Side-chain changes in a minibinder against a phage tail assembly chaperone

The target was the phage tail assembly chaperone protein (E, or 41 or 14) from Faunimonas pinastri.

Target sequence: MPENDTAVTAEAVGDGKLRVKLKRPVEGPNGEIAELVFREPTGADIQRHGNPVNLDLINGDPKISYEAKAMTAMLSALANVPPFVIGRITASDWNTCALAISGFFLPDMRS

Starting minibinder sequence: SEEEEDSLVEYVFAFPSKQTGKALVIFITENGSAEQEIVTEKAAKRIIKEARERELTLKEMKELIKAIVEEEEEQ

Backbone model:
């Protein structure tokens, strides 16, 4: 059995990038975009765009929420697409993208 | 759809709240589905353990969560 340290990762996108398939593709600068591929954020991304995710662990059930302007900028930067592309995706697709990258902005609970 | 249900869970994150005893679990599949669940902190630990020990499809992850929650409700 091969030793795989990332049983839930790895794979379709290669170097740890995260793919979100858009339910409704949008037109980008070079044609239709049907998916967005996000690299993992760094501290420089947070420094540049702000922290886009808020986690409330105190007031009732745990709740995640977003700073919409920061999140839009972050999604644009991480997917390497112009901000207008993020502005054109549906609200549902936007929230899927936001949720998908959210864990990277919160304290590492894996170890 | 059936393709989404067979997609493998690529990332699982859990964020426990000591104050409520609950945790937010976020899981993301290889094809980009992202879902969240509110579970107990104990359930979240089991979910993370299972996800680290074996590959789970989205369907299997949902079934695992349901089974764990049902076990806890029997308490």

All structures and effects on binding described here were computed, and none was tested by experiment.

In the first round, with p.Ile28Tyr and p.Ile38Tyr, the binder likely ranked below its parent, the starting design. Binder Ile28, in the second strand, had rested against target Leu18 and Ala100, and Ile38, in the third, against target Asp61 and Pro62. The variant could not be placed reliably on the target. One or both aromatic rings may have been too bulky, and neither change was kept.

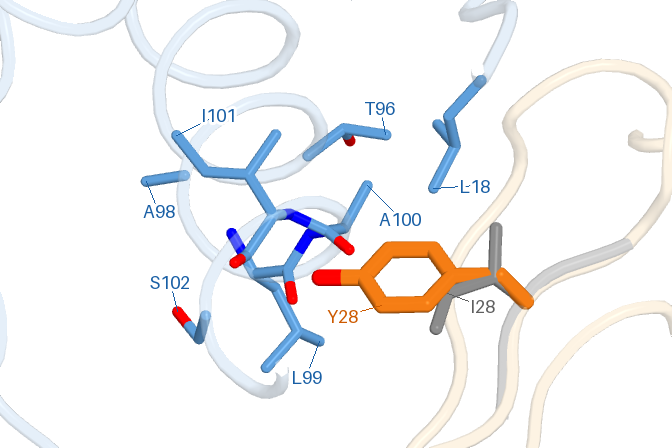
The p.Ile28Tyr change overlaid on the parent's pose near target Leu18, Leu99 and Ala100, with the old side chain gray, the new one orange and the target's residues blue. Here and below, any dashes link polar atoms that lie close in one sampled model; the text goes by what most predictions agree on, which may be fewer bonds.

Binding was next evaluated for p.Leu24Ala, which was predicted to hurt it. From the binder's second strand, Leu24 had made a nonpolar contact with target Ile64. No dependable complex emerged with alanine, whose methyl group was probably too short to reach the same partner. Leucine stayed.

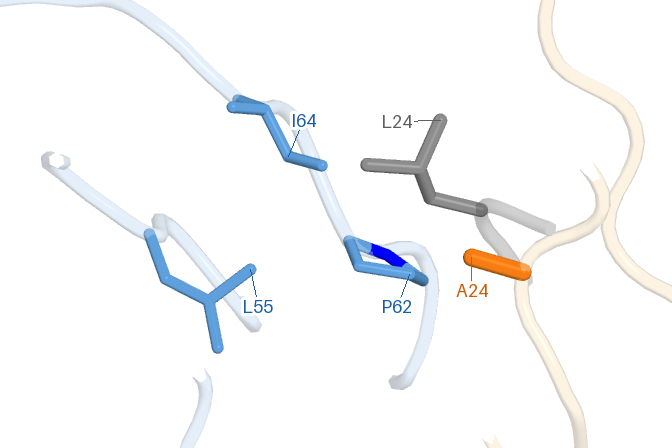
The p.Leu24Ala change beside target Leu55, Pro62 and Ile64.

Together, p.Ser17Thr and p.Glu30Trp likely made a looser binder than the parent. Ser17, in the binder's first strand, had lain against target Leu57 and hydrogen-bonded to its backbone, whereas loop residue Glu30 had only grazed target Arg19. The variant's position was uncertain. Threonine retained a hydroxyl, but its added methyl may have disturbed that bond; the tryptophan could also have been responsible. Both were dropped.

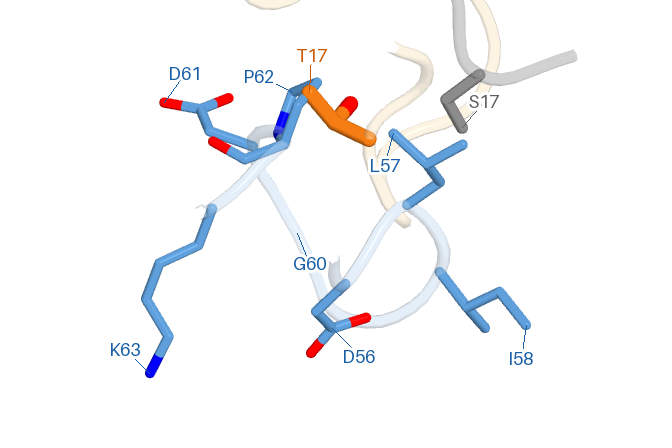
The p.Ser17Thr change overlaid on the parent's pose near target Leu57, Ile58 and Pro62.

The fourth round examined p.Phe13Ile and p.Arg52Trp, and predicted binding was diminished by them. Binder Phe13, in the first strand, had covered target Gly103 and Phe104, while Arg52, in the second helix, had made only glancing contact with target Ala7 and Arg110. Without a trustworthy model of the new complex, the cost of removing one ring could not be separated from that of adding another. The parent stood.

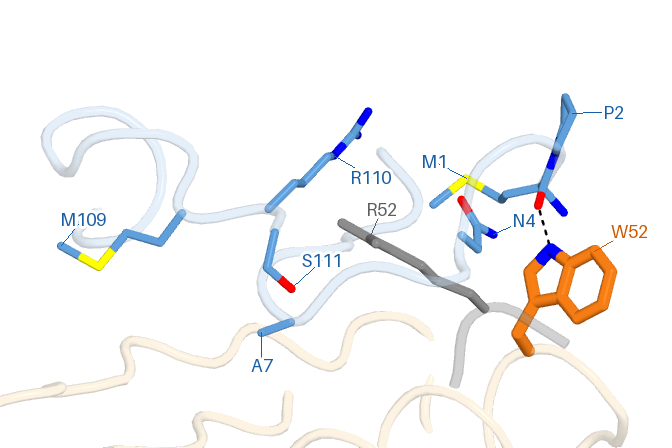
The p.Arg52Trp change beside target Asn4, Ala7 and Arg110.

For p.Tyr11Ile combined with p.Leu24Ala, predicted affinity was compromised. Tyr11, in the binder's first strand, had leaned on target Leu18 and Phe104, and Leu24 on target Ile64. The variant had no well-defined binding mode and was discarded. Because the alanine had already been unfavorable alone, this round said little about position 11.

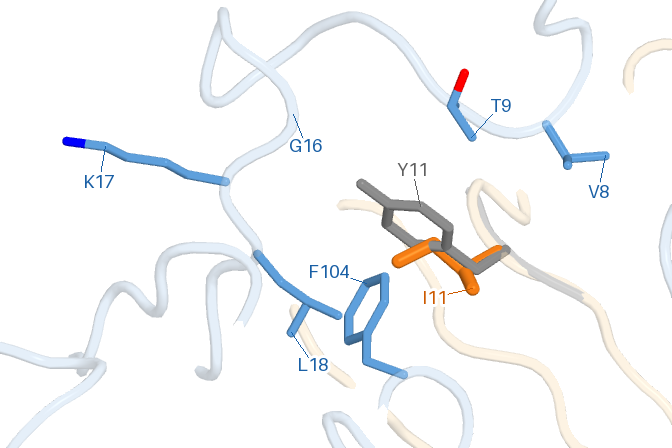
The p.Tyr11Ile change overlaid on the parent's pose near target Leu18 and Phe104.

With p.Phe15Tyr and p.Ile28Val, computed binding went up. In the binder's first strand, Tyr15 kept the phenylalanine's contacts with target Leu55, Leu106 and Met109 while adding a hydroxyl. Binder Val28, one carbon smaller than isoleucine, still met target Ala100 but no longer Leu18. Both changes preserved side chains suited to nonpolar surfaces, although the contacts did not reveal which brought the gain. This variant became the parent.

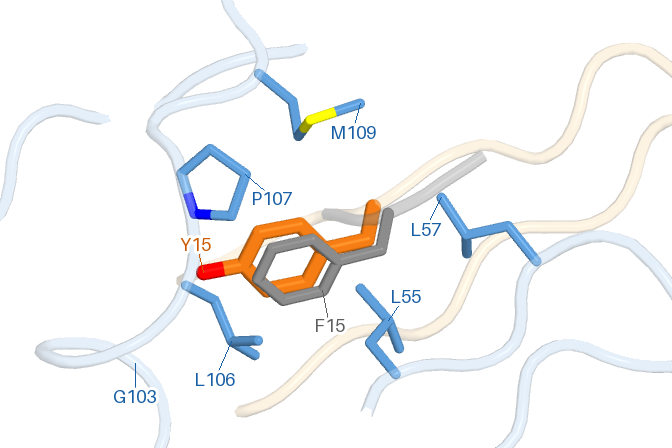
The p.Phe15Tyr change among target Leu55, Leu106 and Met109.

With p.Gln19Lys, the binder likely ranked alongside the new parent. Gln19, in a binder loop, had rested on target Ile58, which lysine only brushed. Elsewhere, binder Arg52 ceased to lie near the similarly charged target Arg110. Lost packing and relieved repulsion may have offset each other, or both may have mattered little. Glutamine was retained.

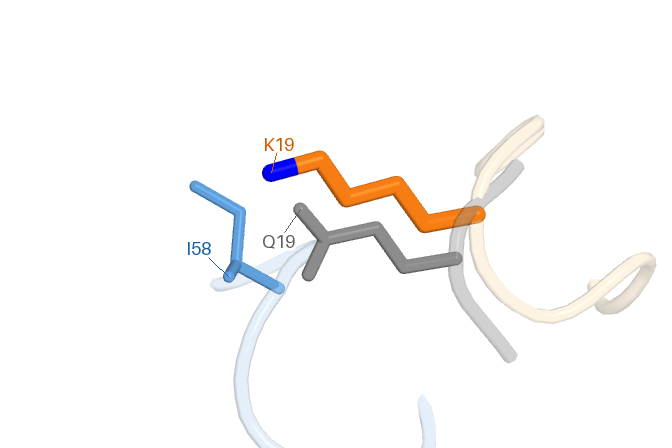
The p.Gln19Lys change beside target Ile58.

Binding was then evaluated for p.Ala14Leu and p.Gln36Val, which were predicted to hurt it severely. Binder Ala14, in the first strand, had scarcely reached target Met109, and Gln36, in the third, had lain against target Leu99. No reliable arrangement was found for the variant. Leucine may have crowded a site suited to alanine, or the short, branched valine may have failed to reach Leu99. Greater hydrophobicity was evidently not enough, and the pair was rejected.

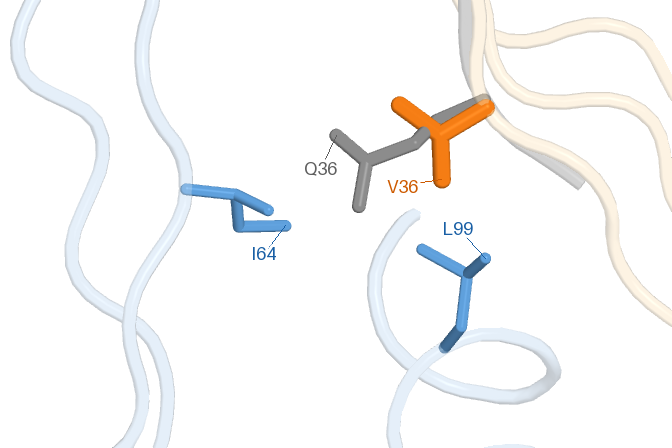
The p.Gln36Val change overlaid on the parent's pose near target Ile64 and Leu99.

The combination of p.Ser17Thr and p.Ile48Thr likely made the binder looser than the parent. Binder Ser17 had bonded to the backbone of target Leu57, and Ile48, in the second helix, had contacted target Ala7. The variant could not be positioned with confidence and was set aside. A second setback involving Thr17 cast suspicion on it, but the smaller, more polar residue at 48 might also have cost packing.

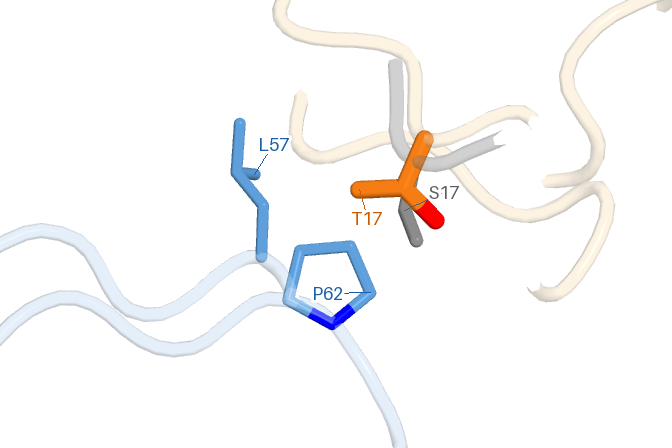
The p.Ser17Thr change overlaid on the parent's pose beside target Leu57 and Pro62.

The tenth round examined p.Thr20Ser, and modelled binding was essentially unaffected by it. Binder loop residue Thr20 had sat against target Gly60; serine, lacking the methyl group, only skimmed Gly60, Asp61 and Pro62. Meanwhile binder Ser17 gained contact with target Pro62, and binder Arg52 no longer approached target Arg110. These adjustments seemed to leave little net effect, and threonine stayed.

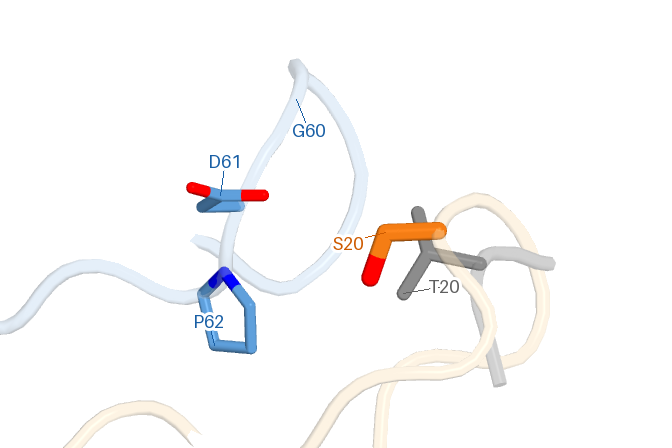
The p.Thr20Ser change beside target Gly60, Asp61 and Pro62.

For p.Asn31Asp with p.Arg52Asn, predicted affinity was about unaltered. Binder loop residue Asn31 had lightly touched target Arg19, Val20 and Lys21, whereas Asp31 settled against Lys21 with a hydrogen bond between their backbones. Asn52 made no steady contact, giving up the arginine's bond to the backbone of target Asn4 along with its proximity to Arg110. Binder Tyr15 gained a hydrogen bond to the backbone of target Gly103, while binder Thr20 lost its packing against target Gly60. Gains and losses apparently balanced, and the parent was kept.

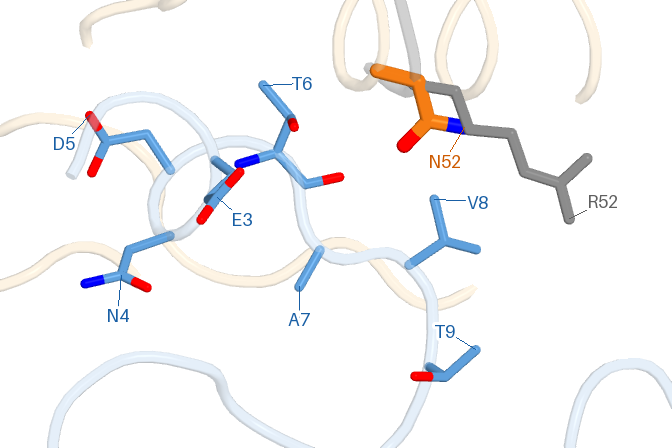
The p.Arg52Asn change near target Asn4, Thr6 and Ala7.

With p.Glu10Arg and p.Phe13Arg, both in the binder's first strand, computed binding went up. Glu10 had contacted target Val13; Arg10 instead lay against target Ala12 and Leu18 and hydrogen-bonded to the backbone of Lys17. Phe13 had rested on target Ala10 and Gly103, and Arg13 now bonded to the Gly103 backbone. Binder Tyr11 lost its packing against target Leu18. Arginine's long reach and ability to donate hydrogen bonds plausibly suited these backbone sites, though neither change was isolated. Both were carried forward.

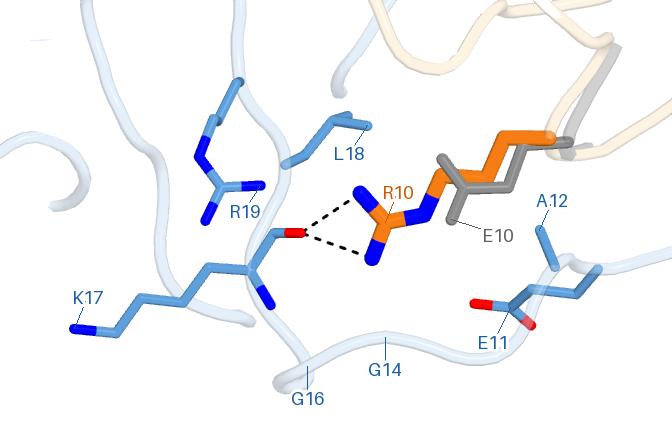
The p.Glu10Arg change among target Ala12, Lys17 and Leu18.

With p.Ser17Gly and p.Leu24Arg, the binder likely ranked far below this parent. Binder Ser17 had held the backbone of target Leu57, and Leu24 had nestled against target Pro62 and Ile64. The variant gave no credible complex. Glycine removed the hydroxyl and could have loosened the strand, while arginine brought a charge to a nonpolar patch. Either might explain the loss, and neither was kept.

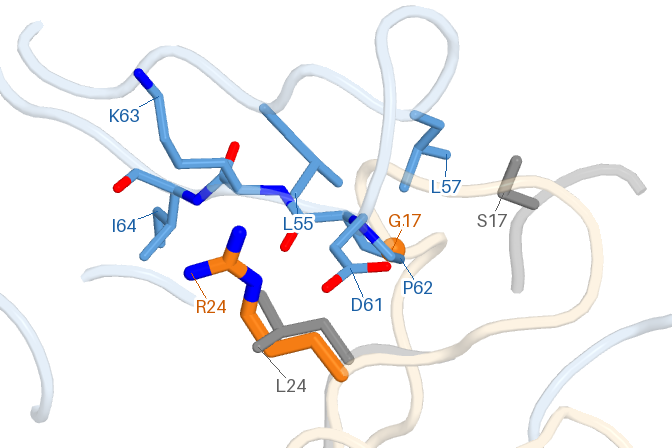
The p.Ser17Gly and p.Leu24Arg changes overlaid on the parent's pose near target Leu57, Pro62 and Ile64.

Binding was evaluated for p.Tyr11Ser alone, which was predicted to help it greatly. In the parent, binder Tyr11 had only grazed target Ala10 and Gly103, and serine merely brushed Ala10. Binder Arg10 also lost its packing against target Leu18, and binder Arg13 its hydrogen bond to target Gly103, so the contacts did not explain the gain. Possibly a large ring that contributed little had hindered the seating of the strand. The variant became the parent.

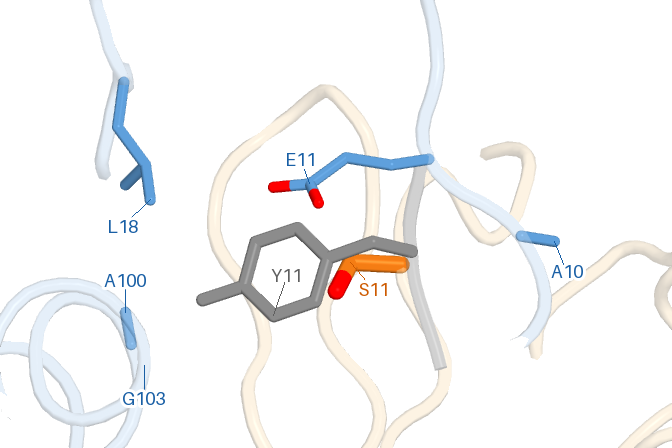
The p.Tyr11Ser change near target Ala10, Leu18 and Gly103.

The single change p.Ser17Phe likely made a much looser binder than the parent. Binder Ser17 had fitted against target Leu57 and Pro62 while bonding to the Leu57 backbone. With phenylalanine, the binder's placement became unreliable. Its ring could not supply a side-chain hydrogen bond like serine's and was probably too large for the site. Serine was retained.

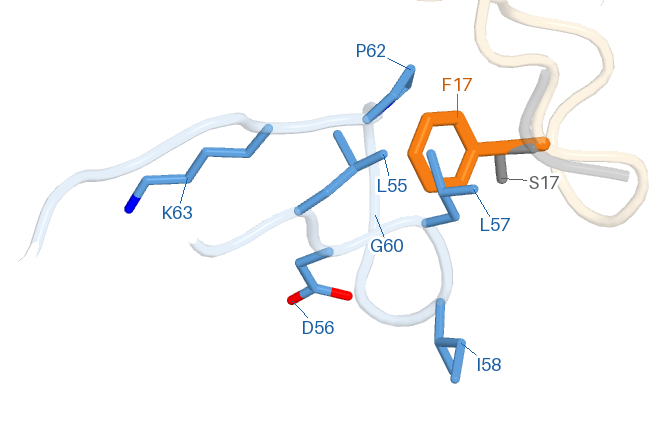
The p.Ser17Phe change overlaid on the parent's pose near target Leu55, Leu57 and Pro62.

The sixteenth round examined p.Ile26Asn, and predicted binding was sharply diminished by it. Ile26, in the binder's second strand, had pressed against target Leu99, and no convincing complex was obtained with asparagine. A polar amide was presumably a poor partner for leucine, and losing a branched residue that favors strands may also have weakened the sheet. Isoleucine stayed.

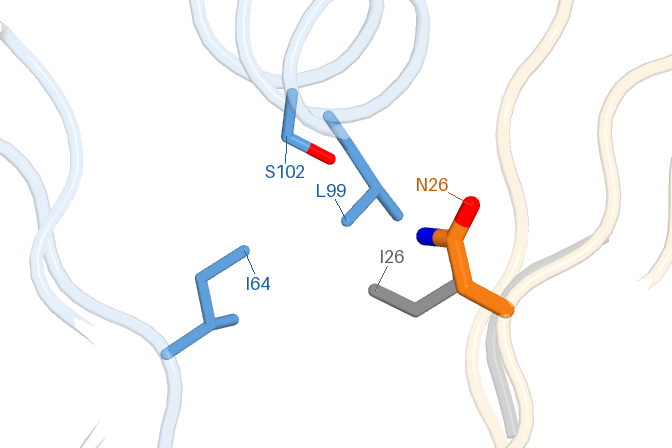
The p.Ile26Asn change overlaid on the parent's pose near target Ile64, Leu99 and Ser102.

For p.Ala14Met with p.Ile38Ala, predicted affinity was badly compromised. Binder position 14 exchanged a faint contact with target Thr6 for one with Met109. Binder Ala38 met target Asp61 and Pro62, where isoleucine had met Asp61. Binder Arg10, Pro16 and Leu24 gained packing against target Leu18, Met109 and Lys63, respectively, while binder Arg13, Ser17 and Thr20 lost theirs against target Gly103, Pro62 and Gly60. The scattered differences suggested a less favorable seating but identified no single cause. The pair was dropped.

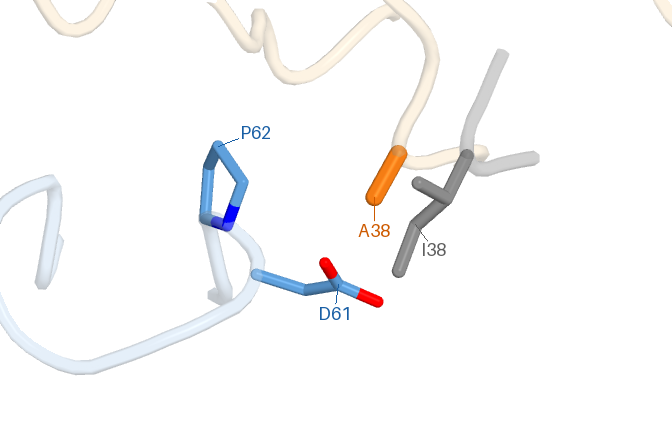
The p.Ile38Ala change beside target Asp61 and Pro62.

With p.Glu4Arg and p.Ser17Gln, computed binding went down steeply. Glu4, in the binder's first helix, had been in marginal contact with target Lys23, while Ser17 had occupied its site at target Leu57 and Pro62. The variant's binding mode was unresolved. Glutamine could form hydrogen bonds but was perhaps too long, and arginine might have been repelled by target Lys23. Neither change was adopted.

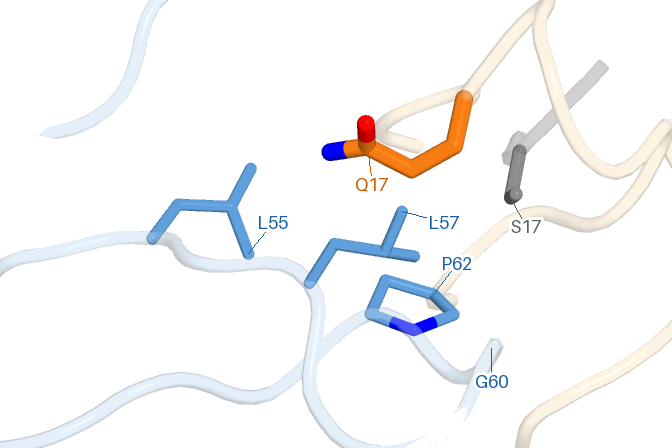
The p.Ser17Gln change near target Leu57, Gly60 and Pro62.

The best design overall came from the fourteenth round and carried p.Glu10Arg, p.Tyr11Ser, p.Phe13Arg, p.Phe15Tyr and p.Ile28Val. It was predicted to bind far better than the starting design, and its interface was modelled with confidence.

Final minibinder sequence: SEEEEDSLVRSVRAYPSKQTGKALVIFVTENGSAEQEIVTEKAAKRIIKEARERELTLKEMKELIKAIVEEEEEQ

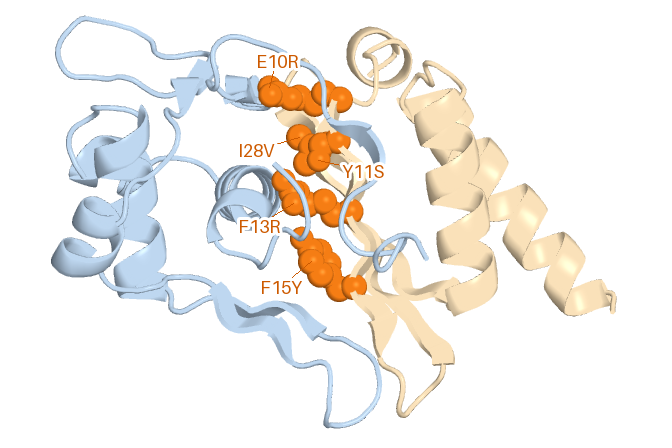
The whole final complex, with the target pale blue, the binder pale orange and the side chains that differ from the start as orange spheres.

The predictions favored a binder whose strands met the target's nonpolar surface with side chains of matching size. Binder Tyr15 laid a ring on target Leu55 and Leu106, Leu24 covered target Pro62 and Ile64, and Ile26, Val28, Ala34 and Gln36 lined target Leu99 and Ala100. Single changes most clearly supported substantial aliphatic side chains at binder positions 24 and 26. Around this surface, the backbones of binder Asn31 and Gly32 paired with those of target Lys21 and Arg19, binder Glu3 formed a salt bridge with target Lys21, and binder Ile38 rested on target Asp61.

Along the binder's first strand, the predictions favored a small hydroxyl side chain at 17 to bond with the backbone of target Leu57. Every variant that replaced this serine fared worse, although only phenylalanine was tried alone. Arginines at 10 and 13 were favored as a pair, the first ultimately bonding to the backbone of target Lys17 and the second lying on target Val8 and Gly103. In their presence, serine was strongly preferred to tyrosine at 11. The changes tried at binder loop positions 19, 20 and 31 made little difference. The predictions argued against bulk at 17, truncation at 24 and a polar residue at 26 and, less certainly because the changes came in pairs, against charge at 24, larger residues at 14 or 28, and the replacements tried for Gln36 and Ile38.